User: The target is a heavy metal transport/detoxification protein from Micrococcales, or possibly one domain of it: MATVTALSVSGMHCNHCASSVTRELKAVDGVEEVIVELHANETSSVRVISDDPLPEDALRAAIDEAGYDVTGVEVLEDAVAAEYAQQAPARQAPHTLPIVRS

The starting design is a 66-residue minibinder: PLPPDEEFKINFHRTQYADYLIKEGGSREELLEAKKLIIKLRSETKNSQAKQLYDFWYRKIEKKLN

Predicted starting complex, target first:
């Protein structure tokens, strides 16, 4: 079961900024992947994927080390994985919530 | 169309089945099917953040298969 911590970050204006943030976050123990949605001159979204919830202070410190400000934190812990475990679907992709039929 | 945060949550939700299979020991056939779905979803999206998400899960599935 994976956790996403969504950080609202201000001050990131370019892809170079996003790379710096990614580097600092990946140095935090437990971080598996970082996905940056850059919004120049606005608040950007930085999403950290880990198996377990990470200390918020560690993530804030990484953003601060990169030189930017965290303006919000939201943790997306997944009750949905518990639903799948309870149903134990042996062979199904995310499901029959169909997107497209060819 | 969805706001970006909602779109990300939907895309993340779609990958949680793959995470369940990896952690609960899904069969090889189940993992191969999850990989096919991830490849399909990646090819259908124009959202670069969704592509990064699907690439991450693709790599995790590959690691489990090998």
């Amino acid at each position: 079961m994976a956790t996403v911590t969504a950080l609202s970050v201000s001050g990131m204006h370019c892809n170079h900024c996003a790379s710096s943030v990614t580097r600092e976050l990946k140095a935090v123990d437990g971080v598996e992947e970082v996905i940056v949605e850059l919004h120049a001159n606005e608040t950007s979204s930085v999403r950290v994927i880990s198996d377990d919830p990470l200390p918020e202070d560690a993530l804030r410190a990484a953003i601060d080390e990169a030189g930017y400000d965290v303006t919000g934190v939201e943790v997306l812990e997944d009750a949905v994985a518990a639903e799948y475990a309870q149903q134990a679907p042996a062979r199904q992709a995310p499901h029959t919530l169909p997107i497209v039929r060819s | 169309p969805l706001p970006p945060d909602e779109e990300f949550k939907i895309n993340f939700h779609r990958t949680q089945y793959a995470d369940y299979l990896i952690k609960e020991g899904g069969s090889r056939e189940e993992l191969l099917e999850a990989k096919k779905l991830i490849i399909k979803l990646r090819s259908e999206t124009k959202n670069s953040q969704a592509k990064q998400l699907y690439d991450f899960w693709y790599r995790k599935i590959e690691k489990k298969l090998n």

Where does it sit?

Expert: Binder helices 1 and 3 lie across the target's strands, meeting nonpolar Val4, Ile35 and Ile49 and charged Glu32, Glu33, Arg47 and Glu74. They also reach target loop residues Met1, Ala2 and Asp51. Every structure and every effect on binding here comes from computer prediction, with nothing measured. Changes are always in the binder, and each variant is built on and compared with the incumbent, the best design so far.

User: Take Phe12 to Ile, Leu21 to Met and Phe56 to His. Phe12 rests on target Ala2 and Val4, Phe56 covers target Glu32, Glu33 and Ile49, and Leu21 has no steady contact. Plainly, does this help or harm binding?

Expert: It is predicted to harm it. The variant has no reliable placement, so its contacts are unknown. Replacing both phenyl rings may leave nonpolar target surface poorly covered, though no single change can be blamed.

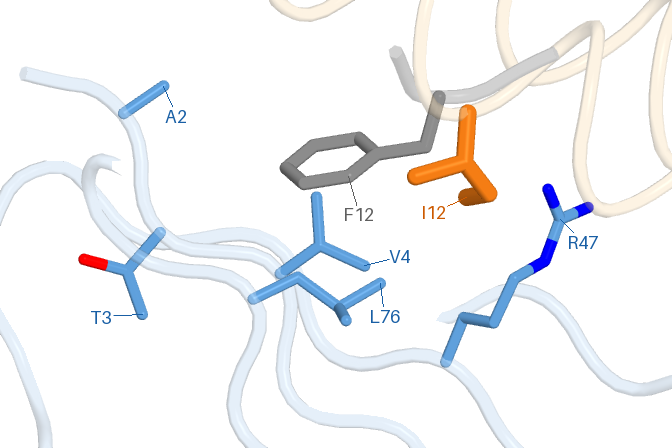
Phe12 to Ile near target Ala2 and Val4, with the old side chain gray, the new one orange and target residues blue. Throughout, dashed lines are the polar contacts of just the one model drawn; the text follows the consensus of the predictions, so the two can differ.

User: Quick check on Phe12 to Met, Tyr17 to Trp and Glu30 to Asp. Besides Phe12's contacts, Tyr17 touches target Pro94 and Glu30 touches target Arg91. Gain, loss or wash?

Expert: A predicted loss, again without a dependable pose. Both variants give up Phe12, which suggests that a flat ring suits target Ala2 and Val4 better than branched or flexible chains do. The accompanying changes could also be responsible.

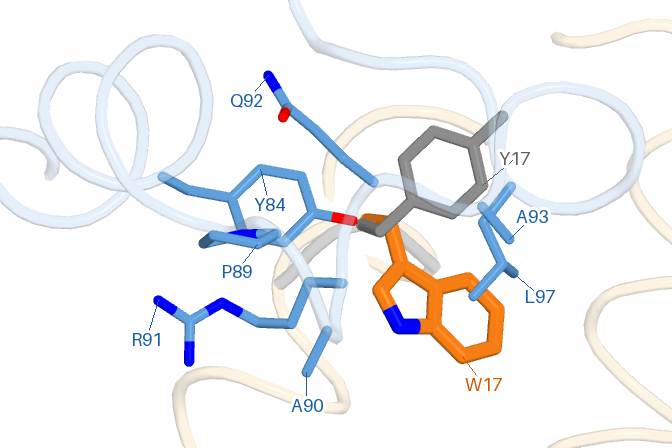
Tyr17 to Trp, with target Tyr84, Arg91 and Leu97.

User: Suppose binder Gln52, which leans on target Ile35, becomes His. What happens to binding?

Expert: It is expected to improve. His52 keeps the Ile35 contact, lies against target Glu33 and hydrogen-bonds to it, while binder Phe12 picks up target Thr3. The imidazole probably suits this border between nonpolar and acidic surface, offering both a flat face and a hydrogen-bond donor. This variant becomes the incumbent.

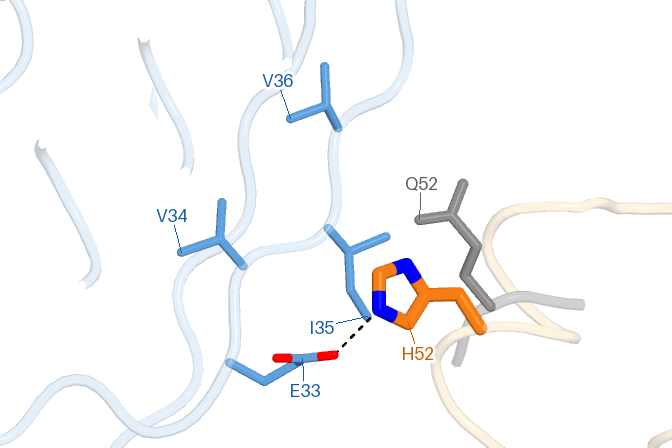
Gln52 to His beside target Glu33 and Ile35.

User: Now Asp19 to Leu, Tyr20 to Trp and His52 to Leu. Asp19 touches target Met1 and hydrogen-bonds to the Ala2 backbone, near the like charge of target Asp51. Tyr20 also touches Met1, and His52 holds target Glu33 and Ile35. Tighter or looser than the incumbent?

Expert: Much looser, by prediction, and the binder cannot be placed with confidence. Leucine side chains cannot hydrogen-bond, so two polar links are forfeited, which plausibly outweighs any relief of repulsion from Asp51. The bulkier Trp20 may contribute too.

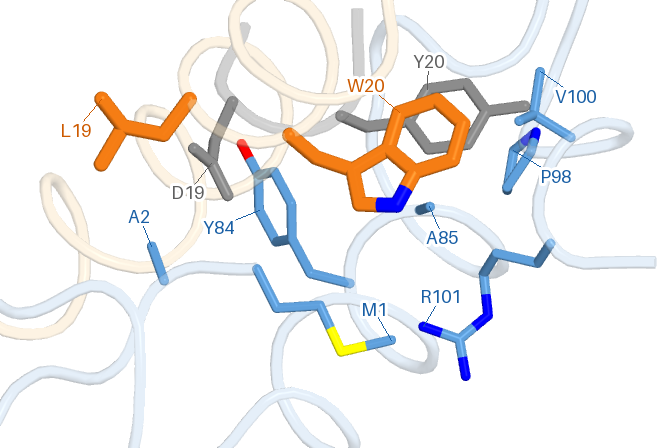
Tyr20 to Trp and Asp19 to Leu, with target Met1, Ala2 and Tyr84.

User: What is your best estimate for Asp5 to Ala, Lys23 to His and Gln49 to Asp? Asp5 forms a salt bridge with target Arg47, and Lys23 with target Asp51. Gln49 lies on target Ile35 and Glu37 and hydrogen-bonds to the Val36 backbone.

Expert: Binding weakens greatly, by this estimate, and no trustworthy pose emerges. Ala and a mostly neutral His are poor salt-bridge partners, and Asp49 would bring negative charge toward target Glu37. Their separate effects cannot be untangled.

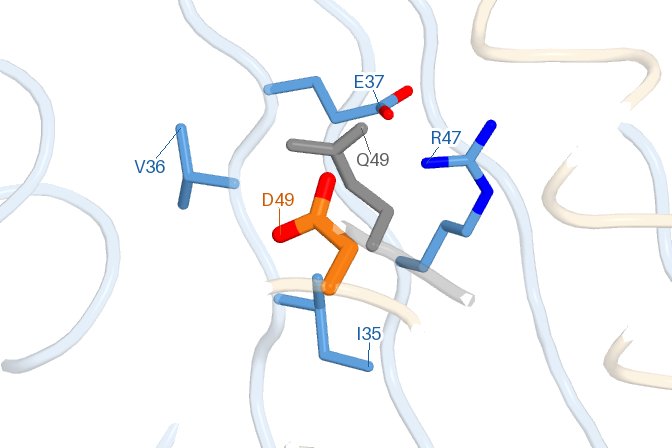
Gln49 to Asp near target Ile35, Val36 and Glu37.

User: Binder Lys9 pairs with target Glu74 and rests on target Leu76. Does Lys9 to Val retain less affinity than the incumbent?

Expert: Yes, it is predicted to retain less, with its position on the target left uncertain. This lone change points directly to Lys9. Valine lacks the charge and reach that probably let lysine serve both neighbors, and its branching is also less favorable in a helix.

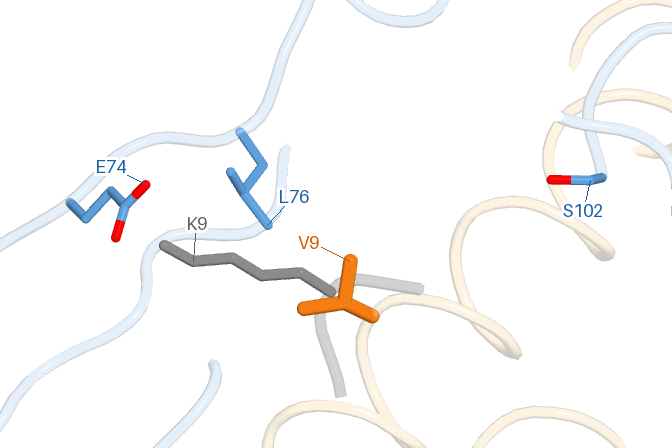
Lys9 to Val beside target Glu74 and Leu76.

User: Consider Asp5 to Ser, His13 to Gln and Trp57 to Tyr. Asp5 pairs with target Arg47, His13 touches target Val80 and Tyr84, and Trp57 touches target Ala2. Help or harm?

Expert: They help, in the prediction, and all three carry forward. The pose shifts: Ser5 only grazes target Arg47, Gln13 brushes Val100, and Tyr57 lightly meets Ala2 and Ile49. Binder Phe12 loses target Thr3. These faint contacts do not explain the gain, although smaller side chains may let the helices settle differently. The Asp5 salt bridge is evidently dispensable in this combination.

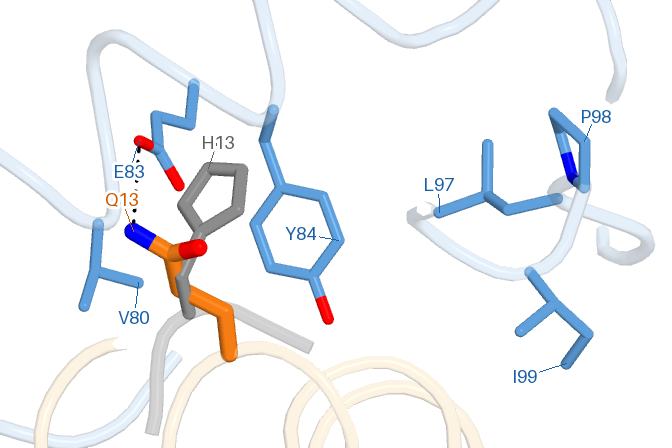
His13 to Gln, with target Val80 and Tyr84.

User: Try Arg14 to Lys with Asp19 to Tyr. Arg14 has no lasting target contact, while Asp19 touches target Met1 and now hydrogen-bonds to the backbone of both Met1 and Ala2. Gain, loss or wash?

Expert: A large computed loss, with no convincing docked arrangement. Both variants replacing Asp19 fare badly, suggesting that the start of the target chain suits a small hydrogen-bond acceptor. Neither isolates that position, however, so Lys14 may share the blame.

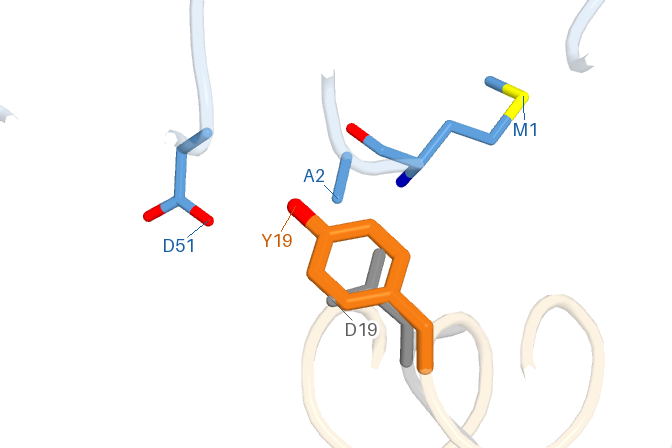
Asp19 to Tyr, overlaid on the earlier design's pose, near target Met1, Ala2 and Asp51.

User: Suppose Phe8 to Tyr and Phe12 to Arg go in together. Phe8 sits on target Val4, Ile35 and Arg47, and Phe12 on target Ala2 and Val4. What happens?

Expert: Binding is expected to weaken sharply, and the complex is too uncertain to read contacts from. A hydroxyl and a positive charge would enter a largely nonpolar patch next to target Arg47. Shedding water there without finding good partners is probably costly.

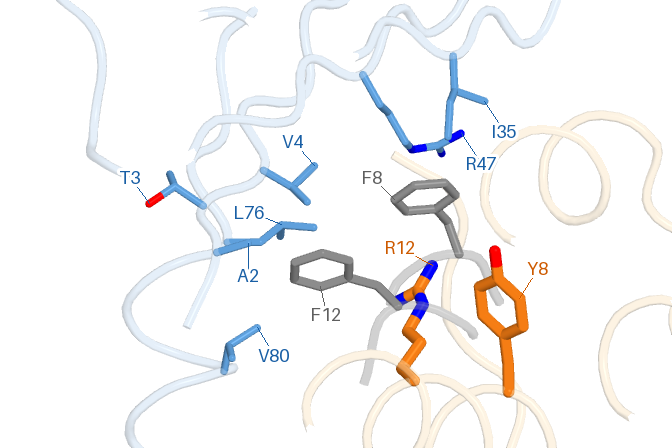
Phe12 to Arg and Phe8 to Tyr, overlaid on the earlier design's pose, with target Val4, Ile35 and Arg47.

User: With Arg14 to Thr and Tyr17 to Ile, is binding tighter or looser? Arg14 holds nothing steadily, and Tyr17 only skims target Tyr84 and His95.

Expert: Far looser, as modelled, and without a credible pose. Such slight contacts do not account for that. Thr and Ile both branch close to the backbone and might unsettle helix 1. Arg14 is also replaced in both this and the Tyr19 variant, so it may have an indirect role.

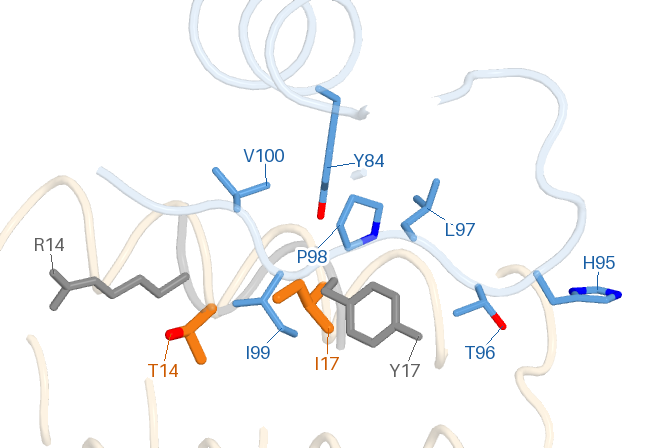
Tyr17 to Ile and Arg14 to Thr, overlaid on the earlier design's pose, near target Tyr84 and His95.

User: Binder Ile39, in helix 2, makes no regular contact with the target. Would you estimate that Ile39 to Leu strengthens, weakens or preserves binding?

Expert: It preserves binding, by this estimate. Leu39 also stays off the target. Elsewhere, binder Gln16 gains contact with target Met1, while Asp19 loses its hydrogen bond to the Met1 backbone. So similar a side chain probably alters little, and the incumbent stays.

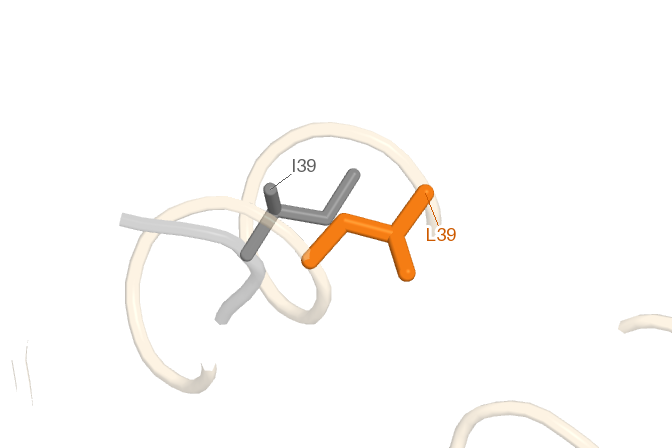
Ile39 to Leu, with no target residue close enough to draw.

User: Neither binder Pro1, at the chain's start, nor Leu32, in helix 2, consistently touches the target. Do Pro1 to Ser and Leu32 to Glu leave less affinity?

Expert: No, the predicted affinity rises, and this becomes the incumbent. The pose shifts, yet neither new residue engages the target, so direct contacts offer no explanation. Glu32 might suit the binder's surface better than leucine, but its effect cannot be separated from Ser1's.

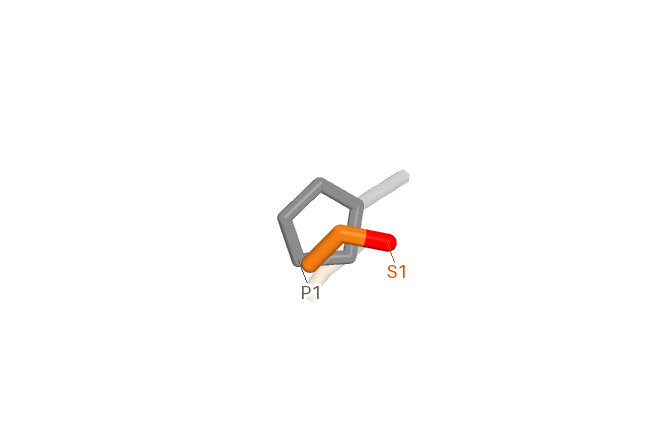
Pro1 to Ser, with no target residue within drawing range.

User: Binder Glu7 is in helix 1, without a steady target partner. Does Glu7 to Asp help or harm?

Expert: Neither, really, according to the prediction. Asp7 finds no partner either. Shortening the side chain while keeping its charge seems to matter little here, and the change is not kept.

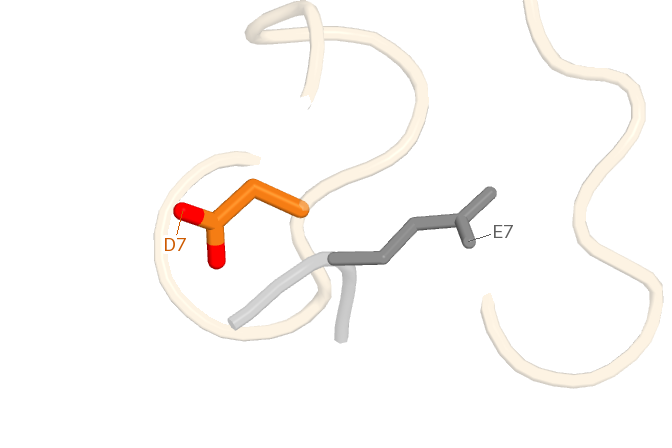
Glu7 to Asp, with no target residue near enough to show.

User: Take binder Glu33 to Arg and Ile39 to Leu in helix 2, plus Ser48 to Pro in helix 3. None of the old residues has a persistent target contact. Gain, loss or wash?

Expert: A predicted gain, and all three join the incumbent. The new residues form no stable contacts either, leaving the cause unclear. Leu39 alone was neutral earlier, which hints at the other changes or the combination. Arg33 makes the binder less negative toward an acidic target, and Pro48 might firm up the start of helix 3.

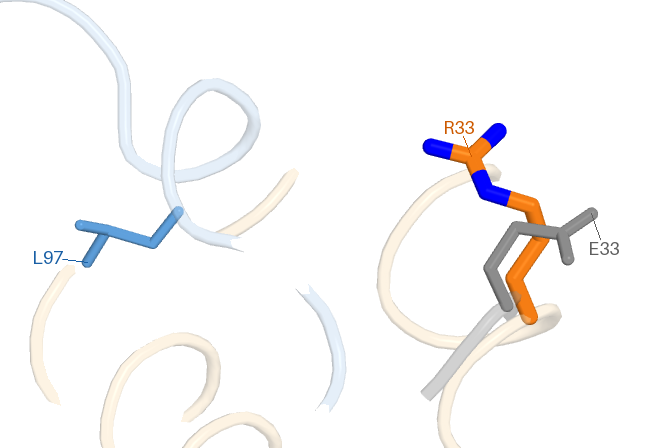
Binder Glu33 to Arg, with target Leu97.

User: Suppose His52 becomes Thr. The histidine lies on target Glu33 and Ile35 and hydrogen-bonds to Glu33. What happens to binding?

Expert: It is expected to fall steeply, with no well-defined complex. Threonine can hydrogen-bond but is probably too short to span both target residues. That fits the other results here: the longer Gln reaches Ile35, His does better by adding Glu33, and nonpolar Leu belongs to a much poorer variant.

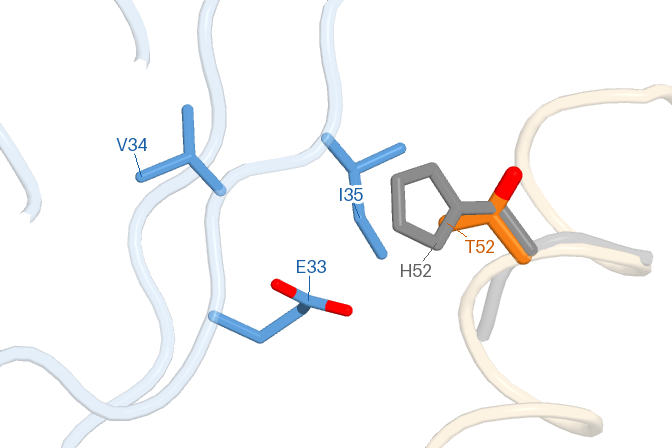
His52 to Thr, overlaid on the earlier design's pose, beside target Glu33 and Ile35.

User: What about Gln13 to Leu with Gln16 to Met? Gln13 now has no steady contact, while Gln16 touches target Met1 and hydrogen-bonds to the Ala2 backbone. Tighter or looser?

Expert: Much looser, in the prediction, with the binder's placement unresolved. Methionine cannot reproduce the amide's hydrogen bond, which may loosen the hold on the target's first residues. Leu13 could also contribute.

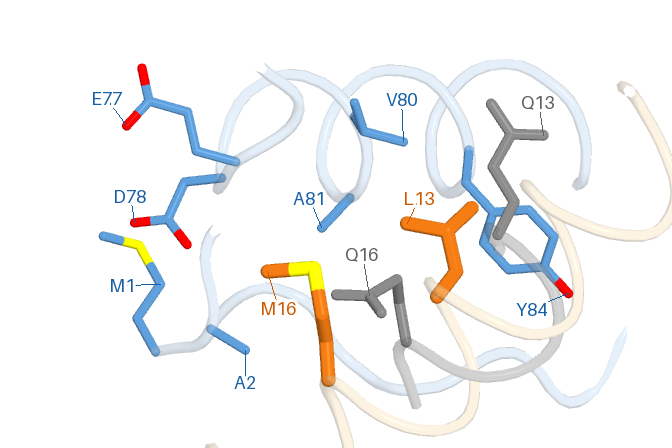
Gln16 to Met and Gln13 to Leu, with target Met1, Ala2 and Val80.

User: Which design is best overall?

Expert: The incumbent, whose interface is confidently modelled and whose predicted binding is far better than the starting design's. It carries Ser1, Ser5, Gln13, Glu32, Arg33, Leu39, Pro48, His52 and Tyr57.

Its sequence is: SLPPSEEFKINFQRTQYADYLIKEGGSREELERAKKLILKLRSETKNPQAKHLYDFYYRKIEKKLN

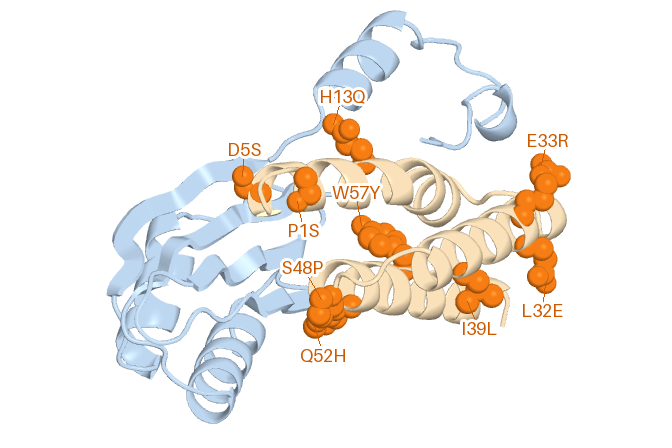
The whole final complex, with the target pale blue, the binder pale orange and side chains that differ from the start as orange spheres.

User: What does this target want from a binder?

Expert: The predictions favor a nonpolar center with polar partners around it. Binder Phe8, Phe12, Leu53 and Phe56 cover target Ala2, Val4, Ile35 and Ile49. At the edges, long positive side chains meet acids: binder Lys9 pairs with target Glu74, Lys23 with Asp51, Arg59 with Glu33 and Lys60 with Glu32. Binder Gln16 and Asp19 hydrogen-bond to the target's Ala2 backbone, Tyr20 rests on target Leu97, Gln49 lies on target Ile35 and Glu37, and His52 spans target Glu33 and Ile35.

Single changes support His52 and Lys9 most directly, arguing against short side chains at either position. Grouped changes argue more tentatively against replacing the central phenylalanines, removing hydrogen bonding at 16 or 19, placing an acid at 49, or putting Thr and Ile at 14 and 17. Positions away from the interface can also improve predicted binding, for reasons the contacts do not reveal.